# Nanobody replacements against a Nitratireductor transmembrane transcriptional regulator

Target sequence: MLVVAGAAAGFWAGQQGFGGGETLAALDVVGEAVAAHQVYAAEKLHVVEVGASERSHLVGWLSNRVGTRLVAPDLQAEGFDLMGGRLLPSGGKAAAQFMYEDPSGERVSLYVAHCVKGETTGFRLFEDEGGRAFYWQEEGFAYTVAGAISEKRLLEIANVTYRQLLAGR

Starting nanobody, numbered sequentially along the chain: EVQLVESGGGLVQPGGSLRLSCAASGGTSSKLTMGWFRQAPGKEREFVAAILSSRPLRAYADSVKGRFTISADNSKNTAYLQMNSLKPEDTAVYYCAKLGDSNSIDWGQGTLVTVSS

Modelled complex:
């Protein structure tokens, strides 16, 4: 039985207008998220401030500090376990990072920061030499999923994350 | 305050290549984000590519991914768009854009690219 997953990715890409300044401004926030990922994904002992064993505290604390209800998505079906999270600065405000790891030691992170409130966007792919990130914004918050894994795997993680954010509303 | 001057447009056959340049001068913005947009006759301006040159971090429209490459030379305050495997649907006026410190956008005057046999 064939499940048509490509329609979901095309749906997101086709619905959103990444117009003029919002696309350029998004690079600044994605740059912060990718930099944070590269710093903390390289850690062995100090990857997170609060571990996944304290998930209720982690999510409540970061939600209070960021100023919105956060979800640490369940990515087990995608092969990733939550390690925990950390509070970070972004543009003078609080941002949250959730860090995940697969059995091979690959890491991906979800970064949630404030942005100028604008239209809900679809996913936009950003790439550098070391990895890639999918970015979207909704209701004054910017979401970035970053990692060095394949574009296909990272897009799946972005889709799962977005669906769980919607469900938590 | 910032001046953006595009160059490198012209007439080219399908399958050909062009390299656009955008030199930035003046202004005091500390932002390193520049991009290219295009507008075909009768259509709205659309995003083509953007770069945050400090990493660099890049984004592309789906229609150009794999064919176009954005780059920057910070010592010259210049962004480049290498356009390969050009198609007639790439015909447009190409505009350079630069992000200002208040997230305002500075635009160039545009350079025409025509892809025609």
């Amino acid at each position: 039985m064939l499940v048509v997953a490509g329609a979901a990715a095309g749906f997101w890409a086709g619905q959103q207008g990444f117009g003029g300044g919002e696309t350029l401004a998004a690079l600044d926030v994605v740059g912060e998220a990718v930099a944070a990922h590269q710093v903390y994904a390289a850690e062995k002992l100090h990857v997170v401030e609060v571990g996944a064993s304290e998930r209720s505290h982690l999510v409540g604390w970061l939600s209070n500090r960021v100023g919105t209800r956060l979800v640490a998505p369940d990515l087990q079906a995608e092969g990733f376990d939550l390690m925990g999270g950390r509070l970070l600065p972004s543009g003078g405000k609080a941002a949250a990072q959730f860090m995940y790891e697969d059995p091979s030691g690959e890491r991906v992170s979800l970064y949630v920061a404030h942005c100028v409130k604008g239209e809900t966007t679809g996913f936009r792919l950003f790439e550098d030499e070391g990895g890639r990130a999918f970015y979207w914004q909704e209701e004054g918050f910017a979401y970035t999923v970053a990692g060095a894994i394949s574009e296909k795997r990272l897009l799946e993680i972005a889709n799962v994350t977005y669906r769980q954010l919607l469900a938590g509303r | 305050e910032v001046q953006l001057v595009e160059s490198g447009g012209g007439l080219v056959q399908p399958g050909g290549s062009l390299r656009l340049s955008c030199a930035a001068s003046g202004g005091t913005s500390s932002k390193l984000t520049m991009g290219w947009f295009r507008q075909a006759p009768g259509k709205e301006r659309e995003f083509v590519a953007a770069i945050l040159s400090s990493r660099p971090l890049r984004a592309y429209a789906d229609s150009v991914k794999g064919r176009f490459t954005i780059s920057a030379d910070n010592s010259k305050n210049t962004a480049y768009l290498q356009m390969n495997s050009l198609k007639p649907e790439d015909t447009a006026v190409y505009y350079c854009a630069k992000l200002g410190d208040s997230n305002s956008i500075d635009w160039g005057q545009g350079t025409l690219v025509t892809v025609s046999s």

All structures and outcomes here are computed predictions, without experimental confirmation.

## Trial 1: L99R + I105V

The starting nanobody is the first template, the design against which replacements are judged. In its CDR3, Leu99 rests on target Leu24 and Ala25, and Ile105 on target Gly21 and Leu24. Here L99R + I105V raises predicted binding and becomes the template.

Arg99 keeps both contacts and adds a salt bridge to target Asp28, while Val105 retains only Leu24. Arginine plausibly suits this helix because its aliphatic stem covers nonpolar surface while its tip reaches the acid, although Val105 may share the credit.

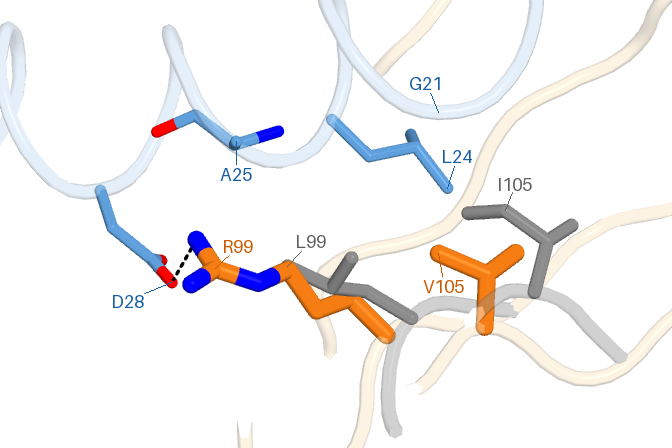
L99R + I105V beside target Gly21, Leu24, Ala25 and Asp28, with old side chains gray, new ones orange and target residues blue. Each close-up shows one of several predicted models, with close polar atoms joined by dashes; only those that persist from model to model count as bonds in the text.

## Trial 2: G35A + L52N + R55Y

Binder Gly35 grazes target Leu24. In CDR2, Leu52 lies against target Leu27, while Arg55 contacts target Val34 and Ala35, hydrogen-bonds to Gln38 and pairs with Asp128. When these replacements are introduced, the modelled complex is much weaker, and the template stays.

Ala35 of the binder adds no contact, Asn52 only skims the target, and Tyr55 meets the helix without arginine's polar bonds. The nanobody shifts, separating its Lys65 from target Glu151. Losing both nonpolar cover and charge pairing probably contributes.

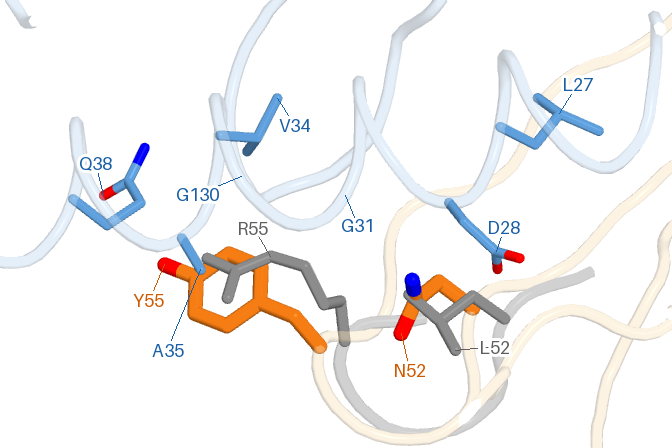
R55Y and L52N with target Leu27, Val34, Ala35 and Gln38.

## Trial 3: P56N

Pro56 in CDR2 lightly brushes target Glu127, Asp128 and Glu129. Against the template, P56N is computed to be better and is carried forward.

Asn56 is just as peripheral, but nearby contacts change. Binder Leu57 reaches target Asp128, binder Tyr60 gains a backbone hydrogen bond to target Arg124, and binder Arg55 trades target Val34 for Gly31. Removing proline's backbone constraint may let the loop settle along the target strand.

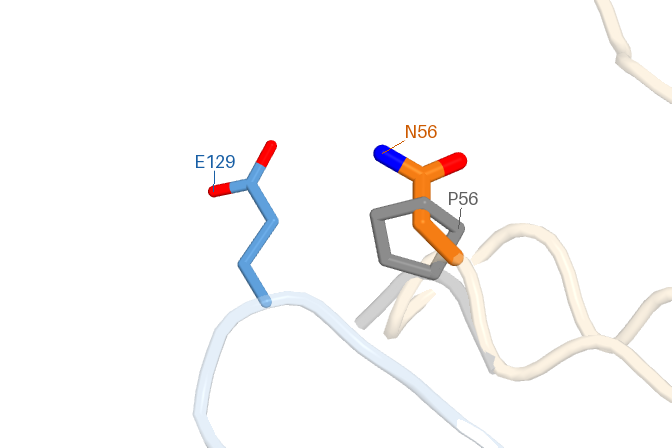
P56N beside target Glu129.

## Trial 4: A50V + R55H + A59P

In CDR2, Ala50 touches target Leu27, Arg55 bonds with target Gln38 and Asp128, and Ala59 sits against target Arg124 and Phe126. Here the combination sharply lowers predicted binding and is not kept.

In a shifted pose, Val50 meets target Leu24 and Leu27, His55 lies by target Gly31, Glu32 and Ala35 without either polar bond, and Pro59 retains only Phe126. Histidine's shorter reach may matter, as may crowding at the two alanine sites.

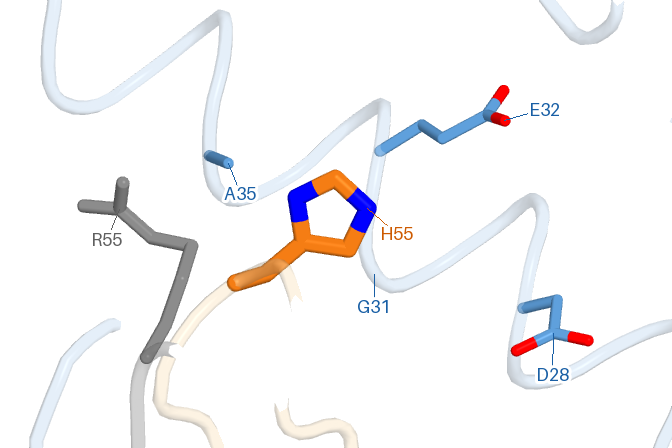
R55H near target Gly31, Glu32 and Ala35, with the old binder laid onto the new pose.

## Trial 5: L57K

Binder Leu57 spans two target elements, touching Leu27 and Val30 on the helix and Phe126, Glu127 and Asp128 on the strand. When L57K is introduced, the predicted complex is far weaker, so leucine stays.

Lys57 abandons the hydrophobic cluster to touch target Gly31 and bond with Gln38 and Asp128. The pose moves, and binder Thr33 and Ala50 lose target Leu27. New polar bonds apparently cannot make up for leucine's nonpolar fit.

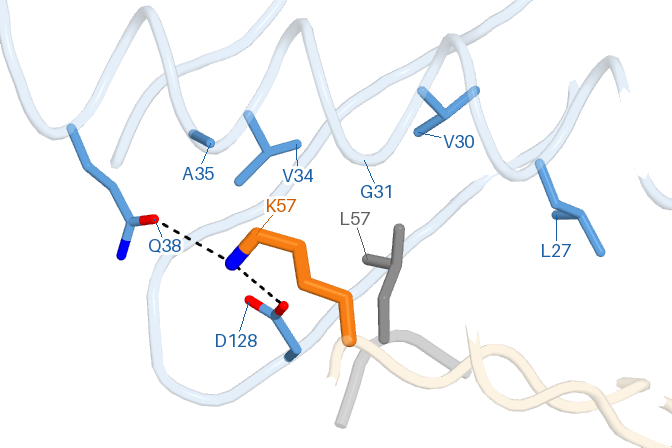
L57K among target Leu27, Val30, Gly31, Gln38 and Asp128.

## Trial 6: N103G

Asn103 in CDR3 leans on target Val116. Compared with the template, N103G is predicted to be about equivalent and is not adopted.

Gly103 makes no lasting contact with the target, which suggests that touching Val116 contributes little.

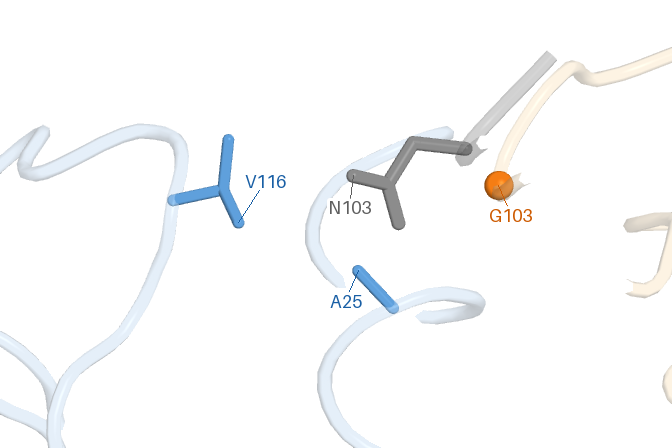
N103G with target Ala25 and Val116.

## Trial 7: L57Y + R99G

Binder Leu57 bridges the target's helix and strand, while Arg99 covers target Leu24 and Ala25 and pairs with Asp28. Here L57Y + R99G lowers computed binding, leaving the template in place.

Tyr57 keeps target Leu27 and Phe126 and hydrogen-bonds to the Leu125 backbone, but loses Val30. Gly99 gives up the salt bridge. The nanobody repositions, its Arg45 bonding to target Gly19 while its Ala50 and Leu52 leave Leu27. Either the bulkier ring or the missing arginine could explain the decline.

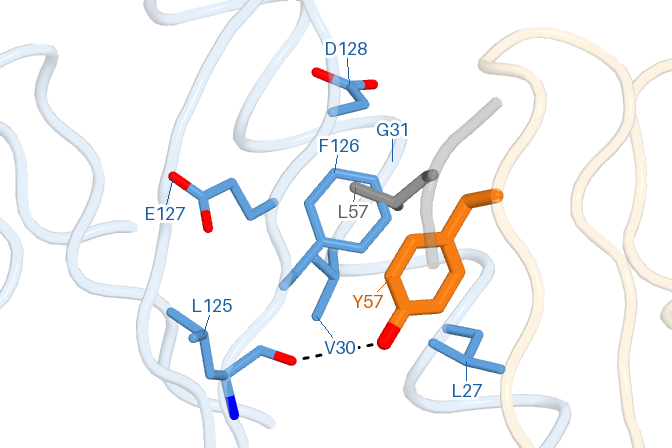
L57Y among target Leu27, Val30, Leu125 and Phe126.

## Trial 8: I51M + L57F + N103L

Binder Ile51 grazes target Leu27, Leu57 sits among target Leu27, Val30 and Phe126, and Asn103 touches target Val116. With all three replaced, the modelled complex is much weaker, and none is kept.

Met51 and Leu103 touch what their predecessors did. Phe57 gains target Val34 but loses Glu127, and binder Ala59 and Tyr60 both let go of target Arg124. The ring may disturb the fit along the strand despite being hydrophobic, though its effect is not isolated.

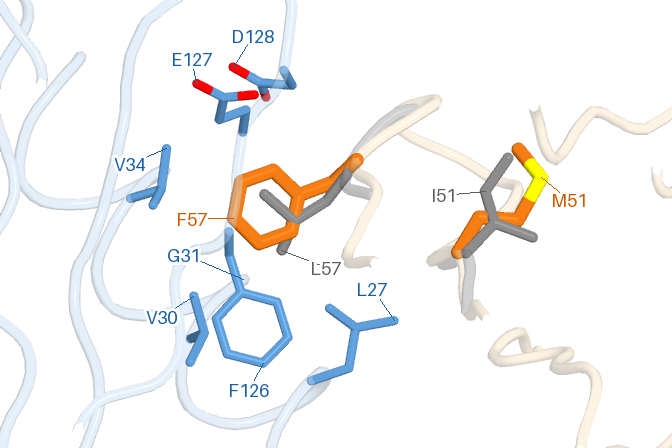
L57F and I51M with target Leu27, Val30, Val34 and Phe126.

## Trial 9: M34I

Met34 in CDR1 has only marginal contact with target Leu24 and Leu27. Relative to the template, M34I leaves predicted binding about the same, and methionine stays.

Ile34 just brushes Leu24. This position usually points into a nanobody's core, which may explain why a hydrophobic exchange matters little.

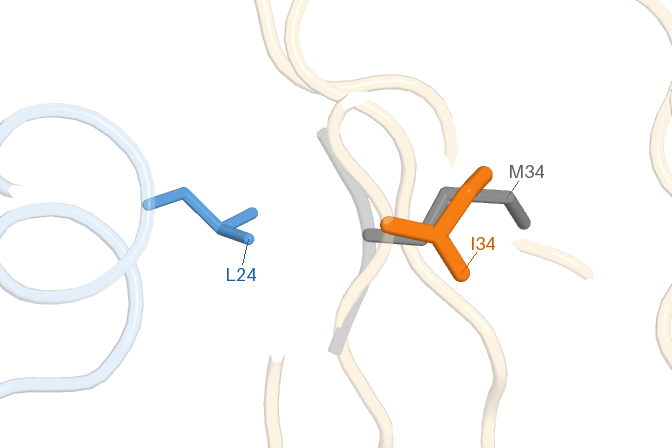
M34I near target Leu24.

## Trial 10: L32N + R58K + R99Y

Binder Leu32 has no stable partner, Arg58 pairs backbone to backbone with target Glu127, and Arg99 forms the salt bridge with target Asp28. Here the three replacements lower expected binding and are dropped.

Asn32 remains unengaged, and Lys58 preserves the backbone bond. Tyr99 covers target Leu24, Ala25 and Asp28 but offers no positive charge. Binder Ala50 also loses target Leu27, and Arg55 its bridge to target Asp128. As with glycine, the missing charge at 99 is a plausible but unproven cause.

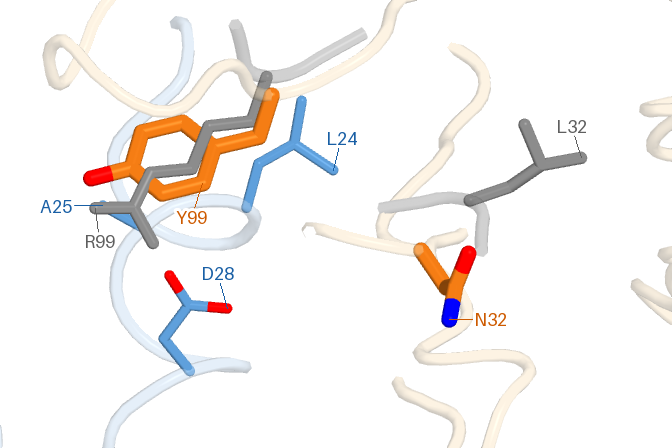
R99Y and L32N with target Leu24, Ala25 and Asp28.

## Trial 11: A50R

The methyl group of binder Ala50 touches target Leu27. When A50R is introduced, the predicted complex is far weaker, and the template stands.

The variant cannot be placed reliably on the target, so its contacts are unknown. A long, charged side chain probably fits poorly in this small, nonpolar space.

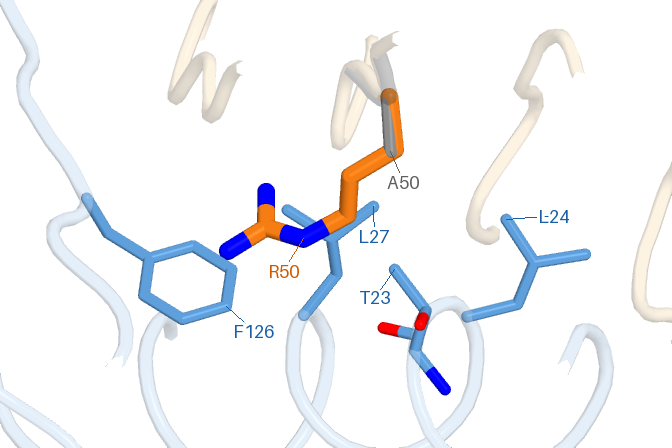
A50R laid onto the earlier design's pose, with target Thr23, Leu24, Leu27 and Phe126.

## Trial 12: A50Y

The same binder alanine, facing target Leu27, now becomes tyrosine. Against the template, A50Y is computed to be far worse and is discarded.

Tyr50 reaches target Leu24, Leu27 and Phe126, while binder Arg55 loses target Gly31. These contacts do not explain so large a drop. Crowding is a reasonable inference, consistent with the valine and arginine variants.

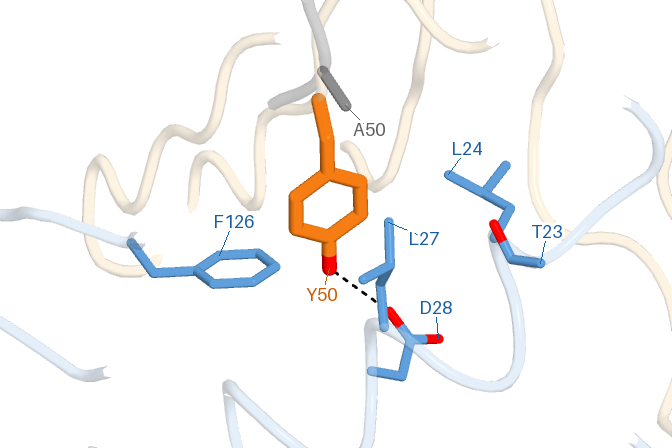
A50Y among target Leu24, Leu27 and Phe126.

## Trial 13: N103H

Binder Asn103, which touches target Val116, becomes histidine. Here N103H keeps predicted binding roughly steady, and the template is unchanged.

Like glycine, His103 finds no consistent target partner, again suggesting that this contact is dispensable.

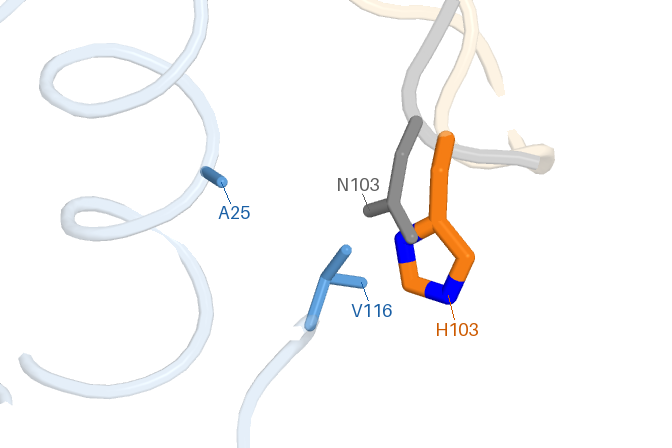
N103H with target Ala25 and Val116.

## Trial 14: A59Y

Binder Ala59 nestles against Arg124 and Phe126 on the target strand. When A59Y is introduced, the modelled complex is much weaker, so alanine stays.

Tyr59 keeps both partners and adds target Thr23, but Arg124 loses its contact with binder Phe47 and its hydrogen bond with binder Tyr60. The ring seems to make room for itself at its neighbors' expense.

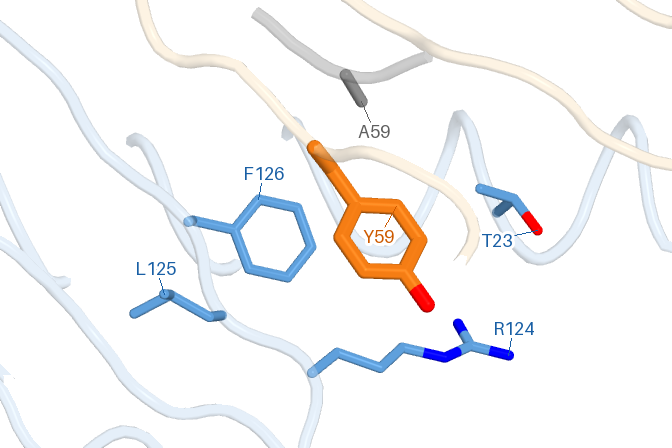
A59Y beside target Thr23, Arg124 and Phe126.

## Trial 15: T33I + S53G + N103G

Thr33 in CDR1 lies on target Leu24 and Leu27, binder Ser53 has no regular partner, and binder Asn103 touches target Val116. Compared with the template, the combination is predicted to be better and is kept.

Ile33 holds both leucines and adds target Asp28, while neither glycine engages the target. The gain comes even though binder Ala50 loses Leu27 and Arg55 loses its bridge to target Asp128. Isoleucine may cover the leucines better than polar threonine does. N103G alone changes little, but a contribution from Gly53 cannot be excluded.

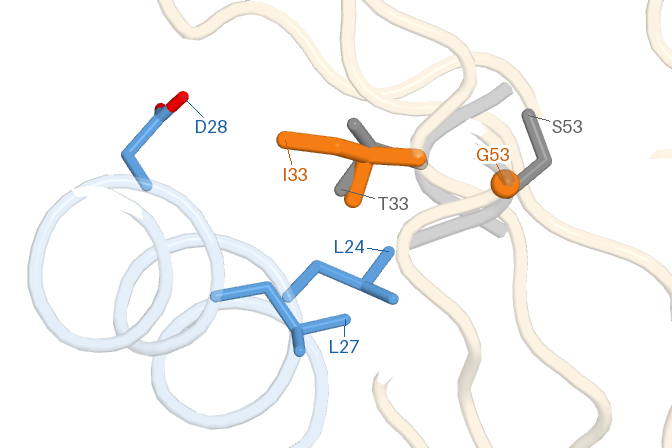
T33I and S53G with target Leu24, Leu27 and Asp28.

## The design with T33I + S53G + P56N + L99R + N103G + I105V

This last template is the best overall, with a confidently modelled interface and far better predicted binding than the start.

Final sequence: EVQLVESGGGLVQPGGSLRLSCAASGGTSSKLIMGWFRQAPGKEREFVAAILGSRNLRAYADSVKGRFTISADNSKNTAYLQMNSLKPEDTAVYYCAKRGDSGSVDWGQGTLVTVSS

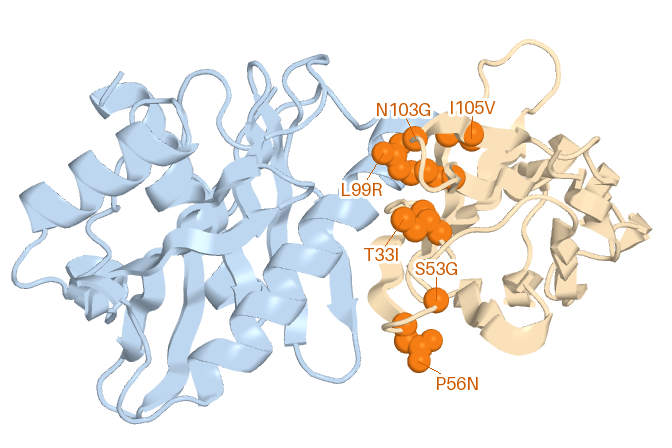
The final complex, with the target pale blue, the binder pale orange and side chains that differ from the start as orange spheres.

## What this target wants from a binder

The predictions favor nonpolar cover over the target helix around Leu24 and Leu27, supplied by binder Ile33, Phe37, Leu52 and Val105. Binder Leu57 links that helix to the strand at target Phe126, and every variant replacing it fares worse.

Around this center, they favor long, basic side chains: binder Lys31 and Arg99 at target Asp28, Lys65 at target Glu151, and Arg55 hydrogen-bonding to target Gln38. Along the strand, binder Arg58 and Tyr60 make backbone hydrogen bonds, Phe47 rests against target Arg124, and asparagine is preferred to proline at binder position 56.

The predictions argue most clearly against bulk at binder Ala50 and Ala59 and against lysine at 57. Aromatic rings at 57 and removal of Arg55 or Arg99 also look unfavorable, though that evidence comes from combined replacements. Binder positions 34 and 103 tolerate the single replacements tried. Overall, the models favor side chains that fit the available space over larger ones that simply touch more of the target.